The target is a WXG100 family type VII secretion target from Salmonella enterica.

Target sequence: MTKPVTDTSVFALLMHTPCPDTSVNELRQLVDSGETAVTAYLEGLSAIGNLTYWACASENYSDHASDLQALGKFLQHTADMIRAVDDSATLLRESVERKENRK

Starting binder: NIAKELKEFLDEAEDDTDNKEAADKLEKLFDLAEKLDKDFKKFDDDDDDDDDDDKKDPIASLVYDNIKALYKVIKKAYKLYKPIKSLN

None of these binders has been made or assayed, so every structure and binding effect here is a prediction.

Problem, round 1. Binder Leu32, in helix 2, rests against target Ala37 and Tyr41. Is there any binding benefit from L32F?

Solution. No benefit and no harm are predicted. The ring keeps both contacts and reaches target Val10 and Ala40, but binder Leu36 loses Val10, so the changes may cancel. The starting design remains the incumbent.

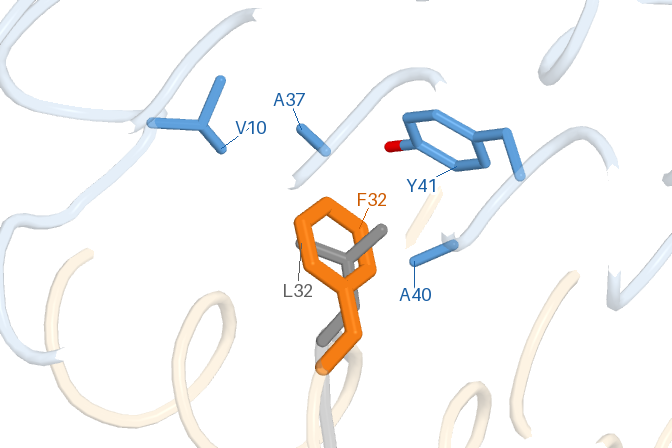
L32F beside target Val10, Ala37, Ala40 and Tyr41, with the old side chain gray, the new one orange and target residues blue. The close-ups each come from a single predicted structure, whose polar contacts are dashed; the discussion ignores those that don't recur across predictions.

Problem, round 2. In binder helix 3, Asp65 lies against target His77, while Asn66 hydrogen-bonds to target Tyr41 and touches Met81. The claim is that D65F with N66A would impair recognition of the target. True?

Solution. Not true; predicted recognition stays steady, and neither replacement is kept. Phe65 still meets His77, while Ala66 retains only Met81. The hydrogen bond may be dispensable, though one replacement could be masking the other.

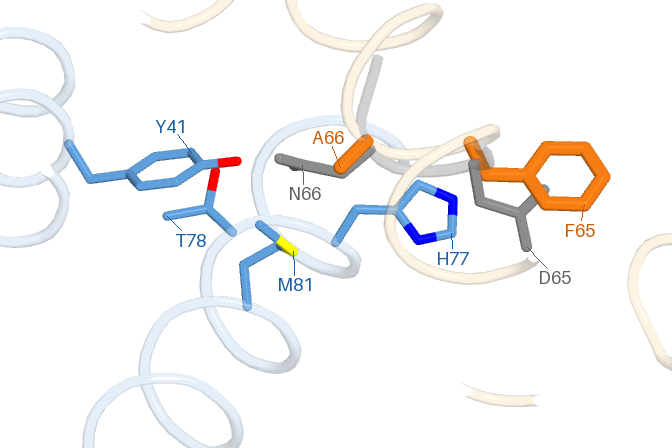
N66A and D65F with target Tyr41, His77, Thr78 and Met81.

Problem, round 3. Binder Ala22 grazes target Ala47. Binder Lys76 forms salt bridges with target Asp63 and Asp67, hydrogen-bonds to Ser66 and touches Ala70. Is A22N with K76V good or bad for binding?

Solution. Good, by prediction, and both enter the new incumbent. Asn22 lies against target Ala47, Asn50 and Leu51 and hydrogen-bonds to Asn50. Val76 touches only Asp67, but binder Lys79 takes over a salt bridge to Asp63. The added polar contact and this handover may outweigh the lost bonds, though neither replacement can be credited alone.

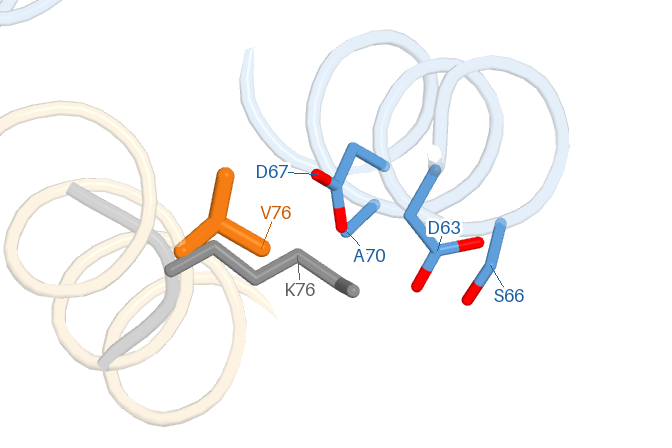
K76V with target Asp63, Ser66, Asp67 and Ala70.

Problem, round 4. Binder Asp65 sits against target His77. How does D65E change affinity for the target?

Solution. It probably leaves it unchanged, so Asp65 stays. Glutamate carries the same charge on a longer arm and makes the same contact, apparently finding nothing more within reach.

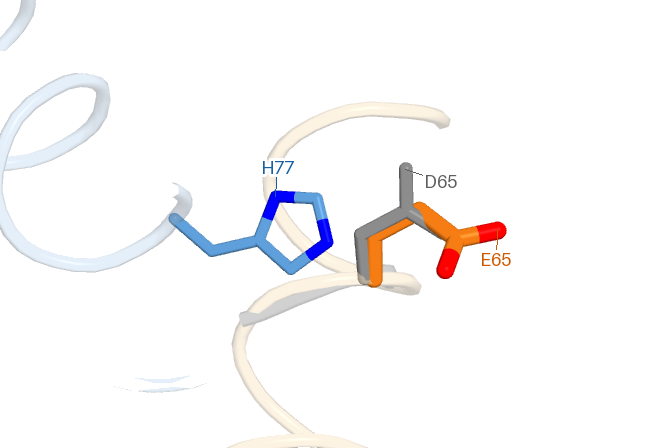
D65E next to target His77.

Problem, round 5. Binder Leu36, in helix 2, touches the hydrophobic target residues Val10, Phe11 and Met81. What is the call on L36M: keep, cut or indifferent?

Solution. Indifferent; modelled binding is flat, and the incumbent stands. Methionine holds only Val10. Neighbouring binder residues also cover Phe11 and Met81, which may cushion the loss.

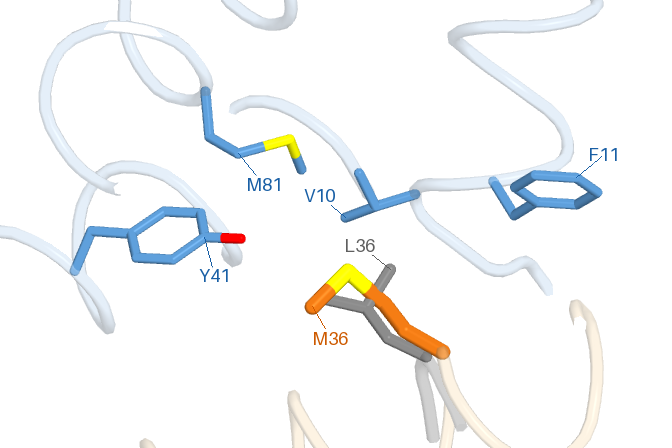
L36M among target Val10, Phe11, Tyr41 and Met81.

Problem, round 6. Binder Lys79, in helix 3, forms salt bridges with target Asp63 and Asp67. Does K79R bring any binding benefit?

Solution. Neither benefit nor harm is expected, and Lys79 remains. Arginine preserves the positive charge and both salt bridges, although it lies less closely against the two aspartates.

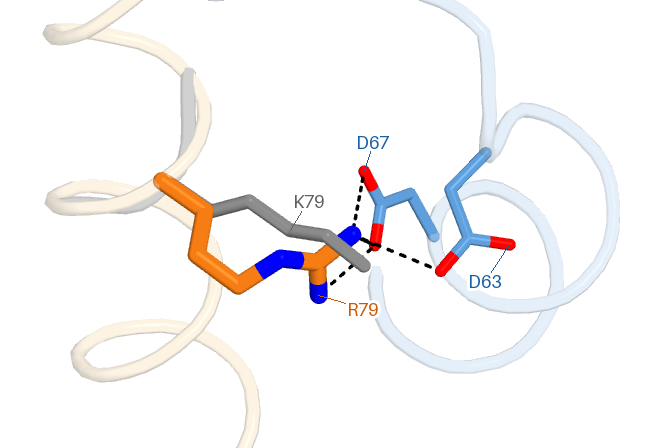
K79R facing target Asp63 and Asp67.

Problem, round 7. Binder Lys79 pairs with those same target aspartates. Is it true that K79N would impair recognition?

Solution. Not true; computed recognition holds steady, and the incumbent is unchanged. The short, neutral asparagine makes no lasting contact with the target. These salt bridges therefore seem to add little, perhaps because water competes for exposed charges.

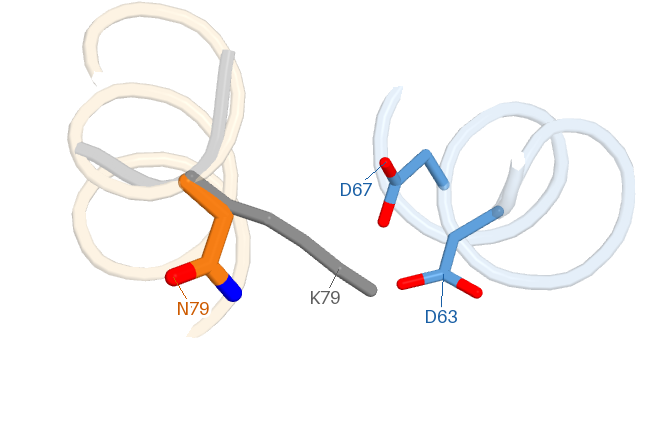
K79N with target Asp63 and Asp67.

Problem, round 8. Binder Leu26, within helix 2, nestles against target Ala47 and Ile48. Good or bad for binding: L26P?

Solution. Bad, with a large predicted loss, and it is discarded. Proline touches only Ala47. Nearby, binder Asn22 loses its packing against target Ala47 and Asn50, and binder Lys25 leaves Ala47. Proline cannot donate a backbone hydrogen bond, so it probably distorts the helix as well as giving up the hydrophobic contact with Ile48.

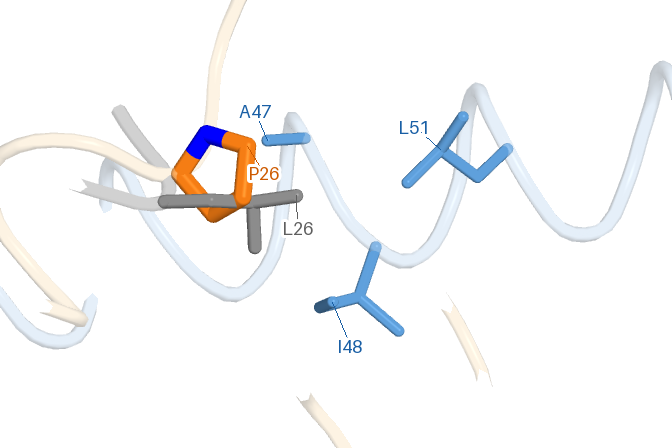
L26P near target Ala47, Ile48 and Leu51.

Problem, round 9. Binder Leu32 touches target Ala37 and Tyr41, and binder Phe40 meets target Phe11. How does L32F with F40W change affinity?

Solution. It probably stays where it was, and neither replacement is carried forward. Phe32 again adds target Val10 and Ala40, while Trp40 has no stable target contact. Since L32F alone was neutral on the starting design, losing the Phe40 contact appears tolerable.

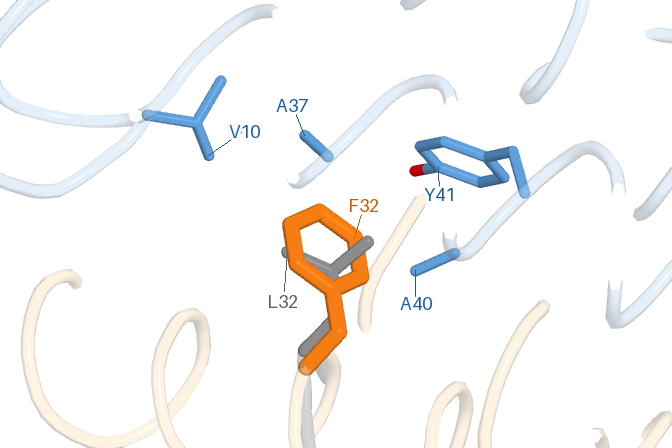
L32F with target Val10, Ala37, Ala40 and Tyr41.

Problem, round 10. Binder Ile84, near the end of helix 3, sits on target Leu51, Trp54 and Ala55. Keep, cut or indifferent on I84F?

Solution. Indifferent; predicted binding is level, so Ile84 stays. The phenylalanine settles on no target residue, and binder Pro83 and Ser86 also lose contacts. The contacts do not explain why this costs so little.

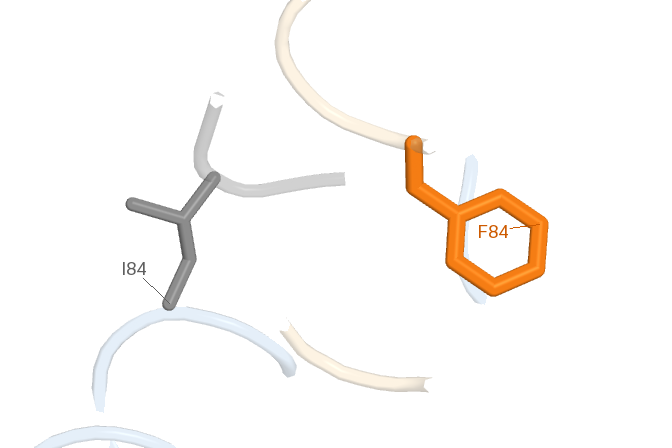
I84F, with the old binder laid onto the new pose and no target residue close enough to be drawn.

Problem, round 11. Binder Leu32 lies on target Ala37 and Tyr41, and binder Ser86 hydrogen-bonds to target Asn60. Is there any binding benefit from L32E with S86R?

Solution. None. The pair is a predicted liability and is dropped. Glu32 keeps only Ala37, Arg86 just brushes Asn60, and binder Phe40 and Val63 lose target Phe11 and Met81, respectively. A charge on a hydrophobic patch that accepts leucine or phenylalanine is a plausible cause, but Arg86 may share the blame.

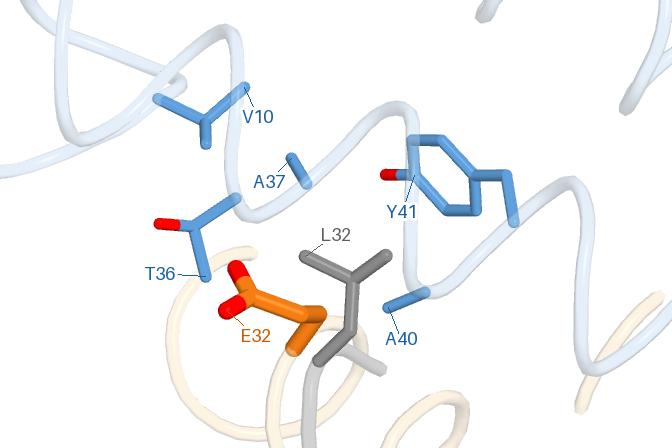
L32E with target Val10, Thr36, Ala37, Ala40 and Tyr41.

Problem, round 12. Binder Leu87, next to the chain's end, touches target Ser58. The claim is that L87F would impair recognition. True?

Solution. Not true; modelled recognition is about the same, and Leu87 is retained. The ring only skims target Ser58, Glu59 and Asn60, a polar loop that likely offers an aromatic group little to grip.

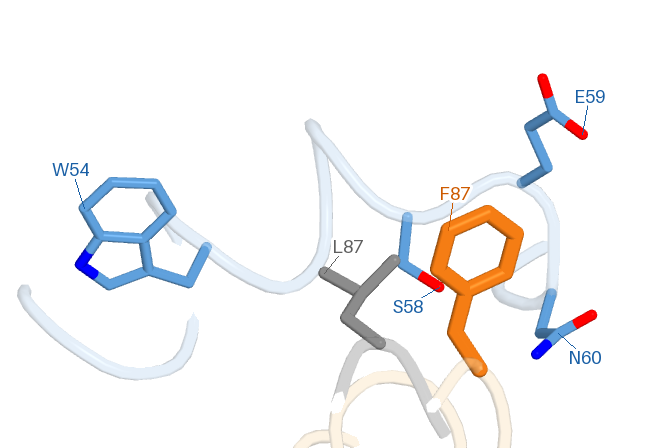
L87F near target Trp54, Ser58, Glu59 and Asn60.

Problem, round 13. Binder Ile84 contacts target Leu51, Trp54 and Ala55. Is I84V good or bad for binding?

Solution. Neither good nor bad in the prediction, so the incumbent holds. The shorter valine keeps Trp54 and Ala55 but misses Leu51. Together with the phenylalanine result, this suggests that little depends on the exact fit here.

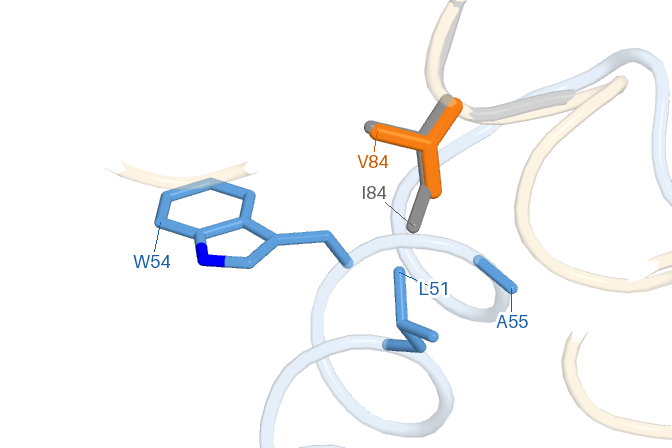
I84V against target Leu51, Trp54 and Ala55.

Problem, round 14. Binder Phe43, in helix 2, rests on target Phe11 and Met15. How does F43Y change affinity?

Solution. It probably leaves it as it is, and Phe43 stays. Tyrosine makes the same ring contacts, and its hydroxyl gains no hydrogen bond to the target.

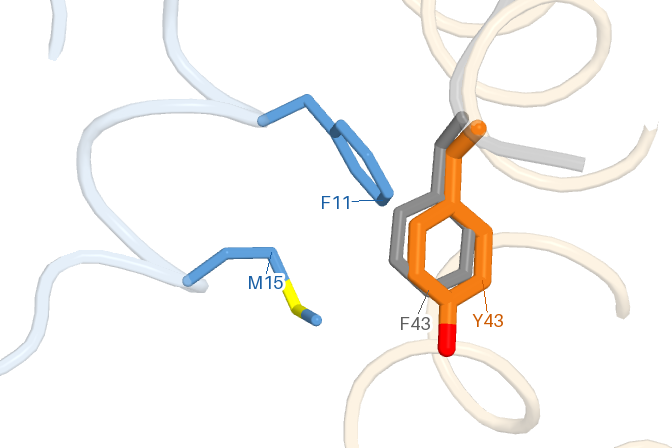
F43Y against target Phe11 and Met15.

Problem, round 15. Binder Pro83, in helix 3, touches target Asn60 and Tyr61 and has a backbone hydrogen bond to Ser58. What is the call on P83I: keep, cut or indifferent?

Solution. Keep; predicted binding improves, and this becomes the incumbent. Ile83 lies against Tyr61 without the other two contacts, and binder Ser86 loses its bond to Asn60, while binder Lys25 gains one to target Ser46. The contacts alone do not explain the gain. Removing proline may steady the helix while placing a hydrophobic side chain on the tyrosine ring.

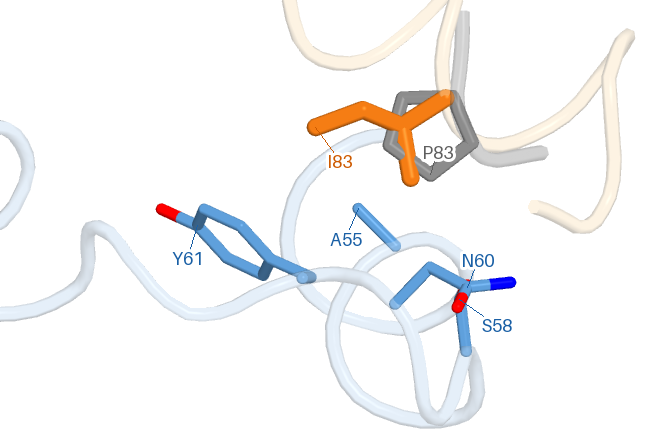
P83I with target Ala55, Ser58, Asn60 and Tyr61.

Problem, round 16. Binder Asn66 hydrogen-bonds to target Tyr41 and touches Met81. Does N66W offer any binding benefit?

Solution. Yes, a predicted benefit, and it joins the incumbent. Trp66 spreads across target Tyr41, His77, Thr78 and Met81 and hydrogen-bonds to Thr78. The indole probably fills space that asparagine left open while still supplying a polar group. Trading away the Tyr41 bond fits round 2, where alanine, alongside D65F, lacked it at no apparent cost.

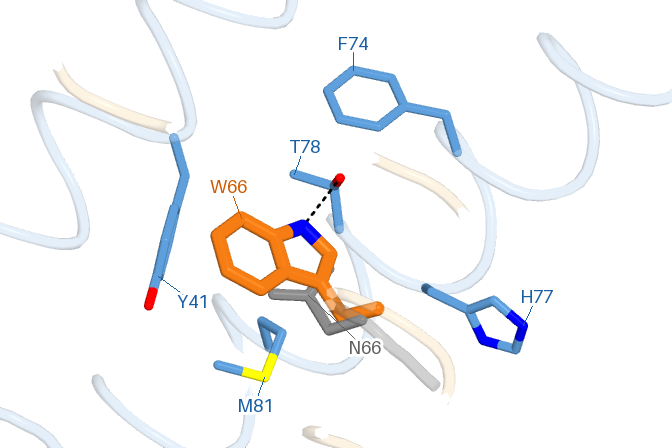
N66W among target Tyr41, Phe74, His77, Thr78 and Met81.

The best design carries A22N, N66W, K76V and P83I. It is predicted to bind far better than the starting design, with a confidently modelled interface.

Final binder: NIAKELKEFLDEAEDDTDNKENADKLEKLFDLAEKLDKDFKKFDDDDDDDDDDDKKDPIASLVYDWIKALYKVIKVAYKLYKIIKSLN

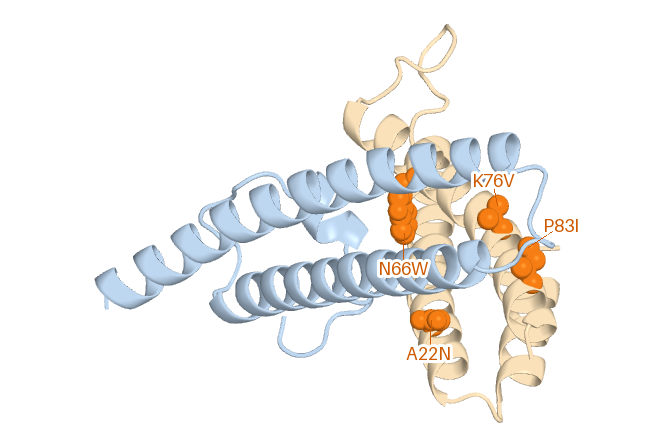
The whole final complex, with the target pale blue, the binder pale orange and the side chains that differ from the start as orange spheres.

The predictions favor two unbroken binder helices presenting mostly hydrophobic side chains. On helix 2, Leu26 meets target Ile48, Leu29 covers target Tyr41 and Phe74, and Leu36, Phe40 and Phe43 gather around target Phe11. On helix 3, Leu62 and Val63 meet target Met81, Leu70 and Val73 meet Phe74, and Leu80 lies on Leu51 and Ala55. Several of these positions were never varied, so their roles rest on modelled contacts alone.

The favored additions are a large aromatic with a hydrogen-bond donor at binder position 66, a branched hydrophobic residue at 83, and, as a pair, asparagine at 22 beside target Asn50 with valine at 76. Binder position 32 accepts leucine or phenylalanine, positions 65, 84 and 87 appear permissive, and a positive charge at 79 seems optional. The predictions argue against proline at binder positions 26 and 83, and against combining glutamate at 32 with arginine at 86.